# A minibinder against a YceI-like domain

The target, a lipid/polyisoprenoid-binding YceI-like domain-containing protein from Flavobacteriaceae: MRRLLLAYFTLLCVLPSLHAQSISIIELEAEIQFLFVDDDVDGTLSNFKFSGAINLDDLANSDFSGSVAMETLDTDNWFRDRHLRSKKYFNNKVYPLLTFKSTSVSGTGSEFLIRGNLTIKGISRPVTFNFRKLPGKLQGTTQINTSQYDIMIHDDTSRNLVEVTITLPYTTL

The starting binder, 69 residues long: MPKPFEELSEEEKEKFDEGFKIFEKNRDKKYKGVPKEERKKENKKLIAKIKKAYMNGDFDKMIELMKEN

A model of the two together, with the target as the first chain:
């Protein structure tokens, strides 16, 4: 009797850990934050759409793909935002979406790398996000250079660095 | 309705680009060493005046305000 109860209790403690950790991204709560490093200008992008599928127990086979709308660019200065969206820079009229499509995921536990292609202004470049799992959300960071996308904010390409932080709140399925 | 930026003449686009550079330079100089959130708060009034001039179709006033110290 005692051995059967102990074995049953041990089996029950293992079974909950076998549950799939598929998640649903809460798109309306997703945050895409950026900093133009040299200019010390921060801002946000929104109208985030997730088009992937994530299983926290199987990151290697997960798809981290999505988009944000360039028209939502917000640096808390409307005429800077119109200037940045113009043909000279992000050219929002022709290229309304920034898109990312993951190609591989690697890493251990609560920290992992997501490699993929970021498309801005119709130009695709490989980027690597450093992601971590936080309570109820995933947070990723990367650095890009806008000159790689024909966006010359400064003629000196070293001044076109942008730090990006993506925060993806989720629910378990 | 104000003229869309893509419909600006080349002269108007050049004036806007110059005004934007002066605005950024003057703000950086004026608020050097001021915490970013406080700097944003202080700039909101001027940014709102610039928007009002644009919405009124007063391009020259908009540029004048962008160059304000």

The site centers on a target helix bearing Trp78, Phe79, Arg80, Arg82 and His83. The binder's three helices surround its aromatic rings with largely nonpolar side chains, while basic binder residues meet the target's Asp40 and Asp42 on a neighboring strand.

All structures and all judgments of binding here come from computation, not measurement. Each candidate is made from the incumbent, the best design so far, and compared with it.

## Glu6 to Asn and Lys51 to Ala

The binder's Glu6, in a loop, has no lasting target contact; Lys51, in helix 2, lies against the target's Trp78. The variant is predicted to bind worse. It cannot be placed reliably on the target. Alanine may leave the indole ring uncovered, although either replacement could be responsible.

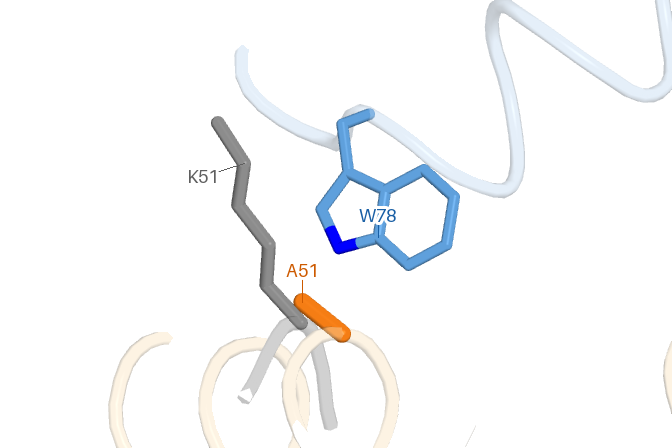
Lys51 to Ala beside Trp78, with the old side chain gray, the new one orange and target residues blue. In every panel, a dashed line is a polar contact in that particular model; only those that persist from model to model count as bonds in the text.

## Tyr54 to Leu

Tyr54, in the binder's helix 2, also rests on the target's Trp78. The predicted effect of leucine is strongly detrimental. No dependable binding mode emerges, which suggests that hydrophobicity is insufficient here and a flat ring fits better.

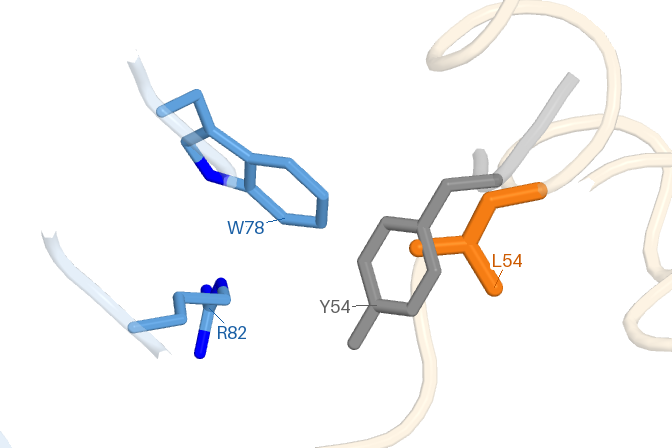
Tyr54 to Leu, with the target's Trp78 and Arg82.

## Ile47 to Asn

The binder's Ile47, in helix 2, touches the target's Asn77. The asparagine variant is expected to lose affinity. Its position on the target is uncertain; a polar amide is plausibly ill-suited to a spot so near the target's aromatic rings.

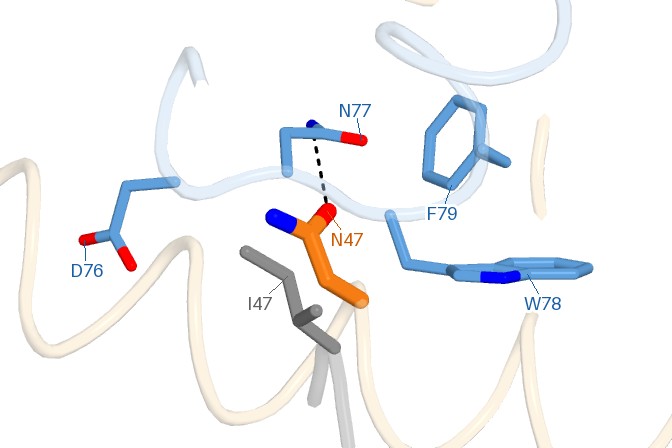
Ile47 to Asn, with the target's Asp76, Asn77, Trp78 and Phe79.

## Lys36 to Val

Lys36, in the binder's helix 2, lies against the target's Asp40 and forms salt bridges with it and Asp42. As modelled, the valine variant seems to bind less strongly than the incumbent. Short, uncharged valine holds no steady contact, so the lost bridges are the likely cause. The binder's Arg27 gains a hydrogen bond to the target's Asp39 backbone, but also approaches the like-charged target Arg80.

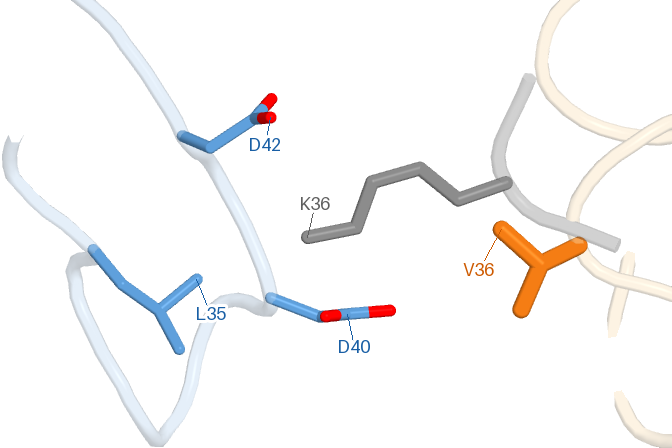
Lys36 to Val, with the target's Leu35, Asp40 and Asp42.

## Glu6 to Asp

This replacement shortens the binder's unengaged loop residue while keeping its charge. It is predicted to make little difference to binding. Aspartate grazes the target's Lys93, and the binder's Ile47 loses touch with the target's Asn77. The incumbent stays.

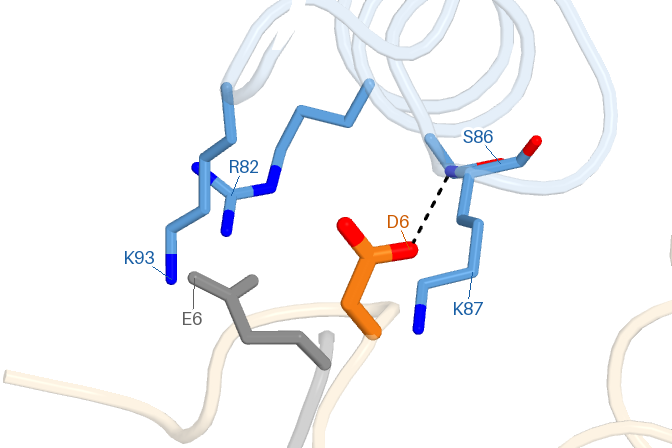
Glu6 to Asp, with the target's Arg82, Ser86, Lys87 and Lys93.

## Lys36 to Arg and Ile47 to Thr

Both the binder's bridge to the target aspartates and its contact with Asn77 are altered. The computed outcome is a decline. The complex is poorly defined. Arginine keeps the charge but changes its geometry, while threonine, like asparagine, makes position 47 more polar; their effects cannot be separated.

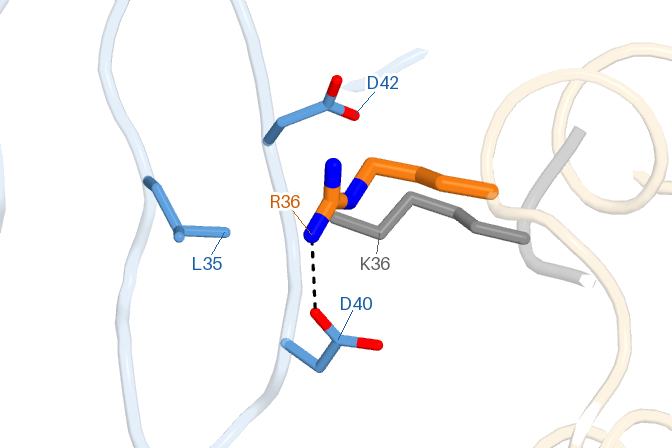
Lys36 to Arg, with the target's Leu35, Asp40 and Asp42.

## Asp17 to Asn and Phe20 to Gln

In the binder's helix 1, Asp17 only brushes the target's His83 and Lys88, whereas Phe20 nestles against Phe79, Arg80 and His83. The variant is predicted to bind far worse. It finds no convincing placement. Losing the central phenyl ring is the likelier cause, though neither replacement is tested alone.

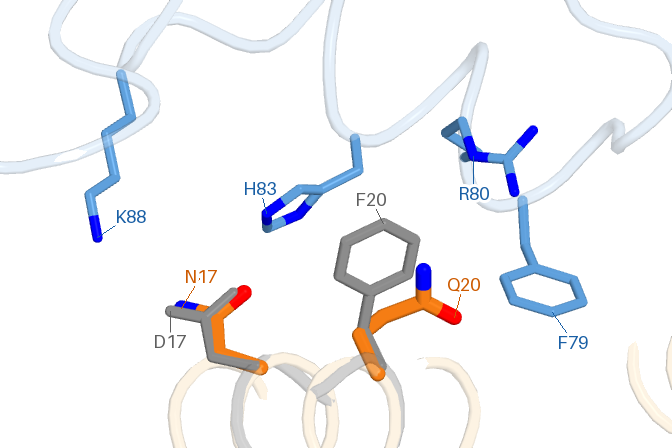
Phe20 to Gln and Asp17 to Asn, overlaid on the incumbent's pose, with the target's Phe79, Arg80, His83 and Lys88.

## Phe16 to Met and Lys51 to Gly

The binder's Phe16, in helix 1, contacts the target's Phe79 and His83, and Lys51 covers Trp78. The modelled effect of the pair is unfavorable. Methionine makes no persistent contact and glycine scarcely reaches Trp78, so both may cost packing against the target's rings.

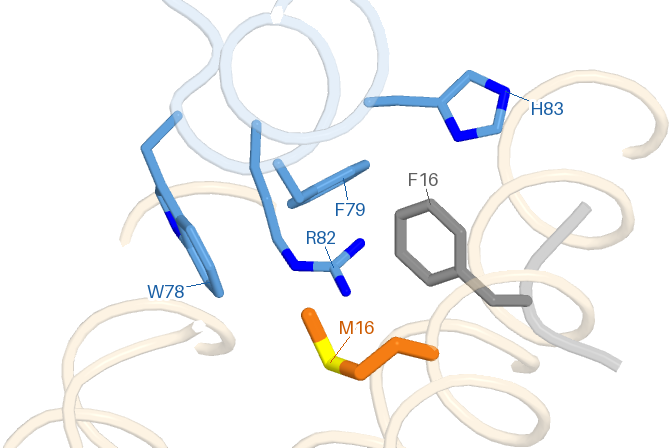
Phe16 to Met, with the target's Trp78, Phe79, Arg82 and His83.

## Tyr54 to His

Here the binder's tyrosine against target Trp78 gives way to a smaller ring. The variant is expected to keep its affinity. Histidine still lies on Trp78 and hydrogen-bonds to the target's Arg82. Set beside the leucine result, this points to a preference for aromatic shape. The incumbent is retained.

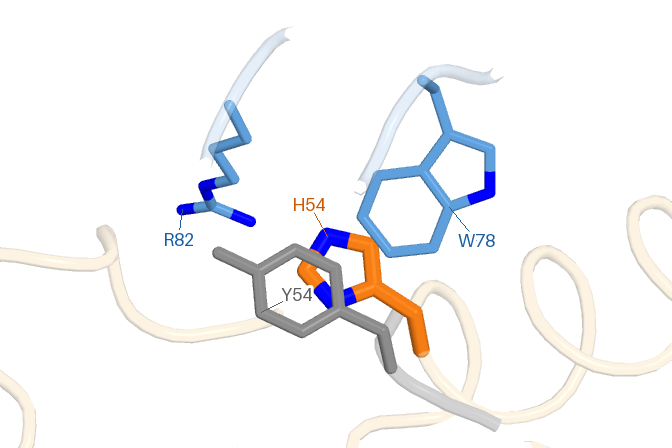
Tyr54 to His, with the target's Trp78 and Arg82.

## Lys36 to Gly and Lys51 to Val

These binder lysines engage the target's aspartate pair and Trp78, respectively. By prediction, the variant binds much less strongly than the incumbent. Its docking is unresolved. Lost salt bridges and reduced cover for Trp78 may both contribute, and glycine and valine are also poorer helix formers than lysine.

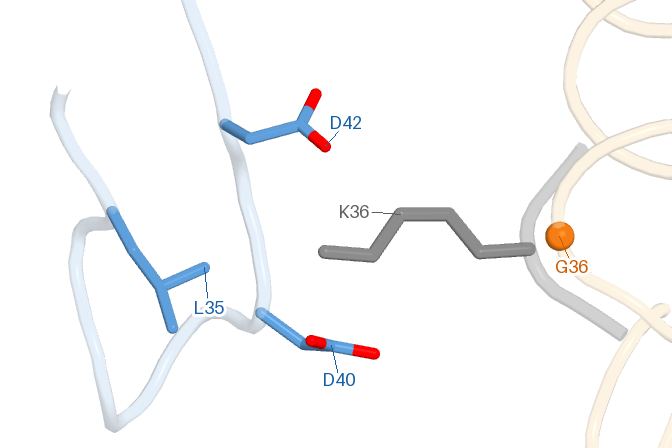
Lys36 to Gly, overlaid on the incumbent's pose, with the target's Leu35, Asp40 and Asp42.

## Glu24 to Gln and Lys51 to Arg

Glu24, in the binder's helix 1, forms a salt bridge with the target's Arg80; Lys51 flanks Trp78. Together the replacements leave predicted binding about the same. Glutamine hydrogen-bonds to Arg80 and arginine lies along Trp78, so each apparently preserves its predecessor's role. Neither is carried forward.

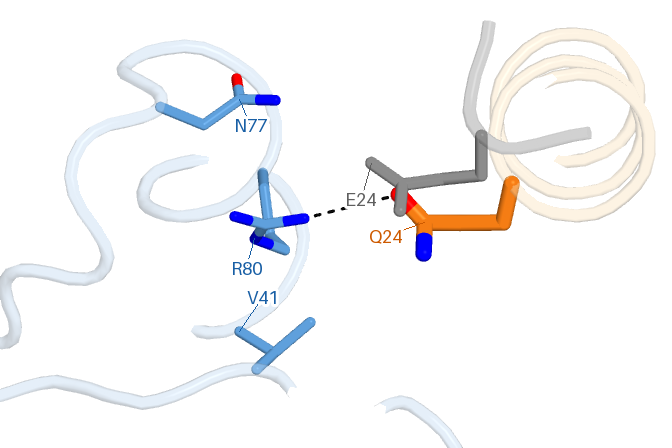
Glu24 to Gln, with the target's Val41, Asn77 and Arg80.

## Asp17 to His

The binder's Asp17 makes only glancing contact with the target's His83 and Lys88. With histidine, the computed outcome is a large improvement, and this candidate becomes the incumbent. His17 both presses against His83 and hydrogen-bonds to it, while the binder's Glu6 now meets the target's Lys93. The imidazole probably succeeds by combining a flat surface with polar atoms.

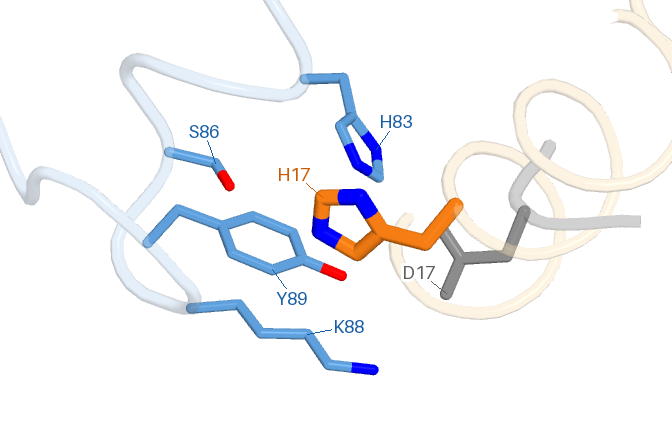
Asp17 to His, with the target's His83, Ser86, Lys88 and Tyr89.

## Glu7 to Asp

The binder's Glu7 is a loop residue without a stable target partner. The variant is expected to bind about equally well. Aspartate is just as unengaged, as suits a position away from the interface, and the His17 incumbent stands.

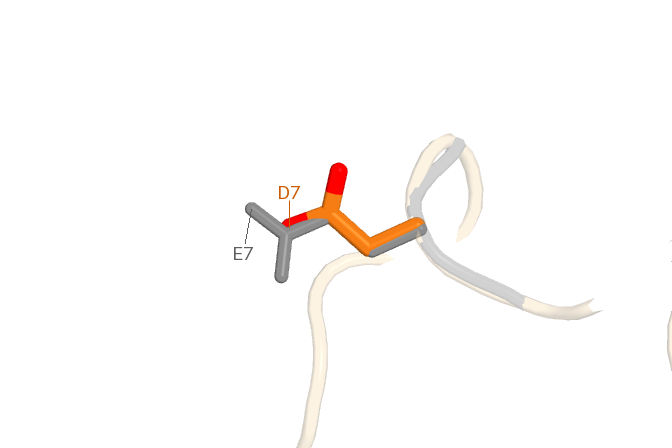
Glu7 to Asp, with no target residue near enough to draw.

## Phe5 to Trp and Glu24 to Gly

In the incumbent, loop residue Phe5 leans on the target's Arg82 and Ser86, and Glu24 pairs with Arg80. The predicted effect is severely detrimental. No trustworthy complex results. Tryptophan may be too bulky, or glycine may cost both the Arg80 contact and helix stability.

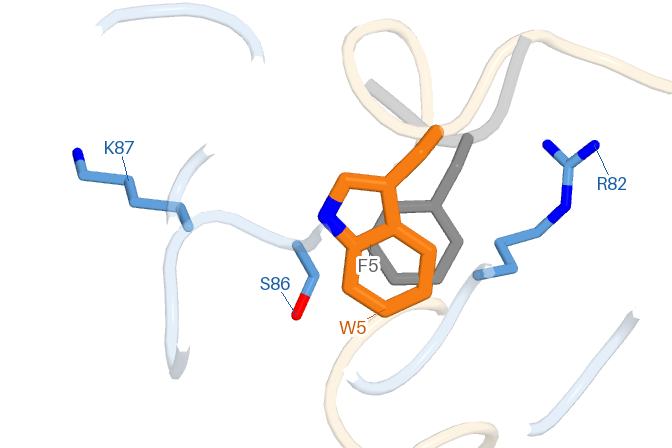
Phe5 to Trp, overlaid on the incumbent's pose, with the target's Arg82, Ser86 and Lys87.

## Lys13 to Leu and Ile50 to Ala

The binder's Lys13, in helix 1, has no consistent target contact; Ile50, in helix 2, touches the target's Trp78 and Phe79. The variant is predicted to gain affinity and becomes the incumbent. Leucine skims the target's Ser86, and alanine keeps only the Phe79 contact.

The binder's Phe5 and Ile47 now reach Trp78, although Phe5 leaves Ser86 and Tyr54 loses a hydrogen bond that it made to Arg82 in the previous incumbent. The smaller alanine may let its neighbors close around Trp78, but neither replacement can be credited alone.

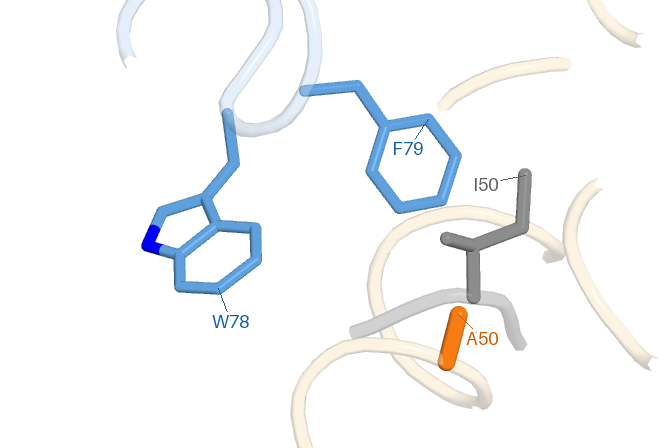
Ile50 to Ala, with the target's Trp78 and Phe79.

## What the target wants

The best design carries Lys13 to Leu, Asp17 to His and Ile50 to Ala: MPKPFEELSEEELEKFHEGFKIFEKNRDKKYKGVPKEERKKENKKLIAKAKKAYMNGDFDKMIELMKEN

It is predicted to bind far better than the starting design, with a confidently modelled interface.

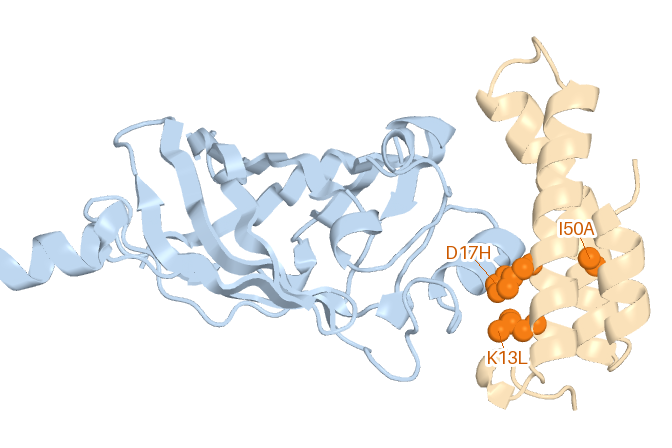
The final complex, with the target pale blue, the binder pale orange and the changed side chains as orange spheres.

The predictions favor a close enclosure of the target's Trp78 and Phe79. On the binder, this means a ring at 54 (tyrosine or histidine), nonpolar isoleucine at 47 and a long side chain at 51 (lysine or arginine). Phe5, Phe23, Met62 and Met66 complete the enclosure, and alanine suffices at 50, at least alongside Leu13.

Around the target's His83, they favor binder Phe16, Phe20 and especially His17, which in the final model hydrogen-bonds to His83 and Ser86 and touches Lys88 and Tyr89. At the rim, binder Lys36 bridges the target's Asp40 and Asp42, supported by Lys40 at Asp42 and Lys44 at Asp76. Position 24 appears to need a polar partner for the target's Arg80, though not necessarily a charged one.

The clearest replacements to avoid are leucine at 54, asparagine at 47 and valine at 36. Paired replacements also caution, less decisively, against shortening 51, removing the rings at 16 and 20, enlarging 5 or placing glycine in the binding helices.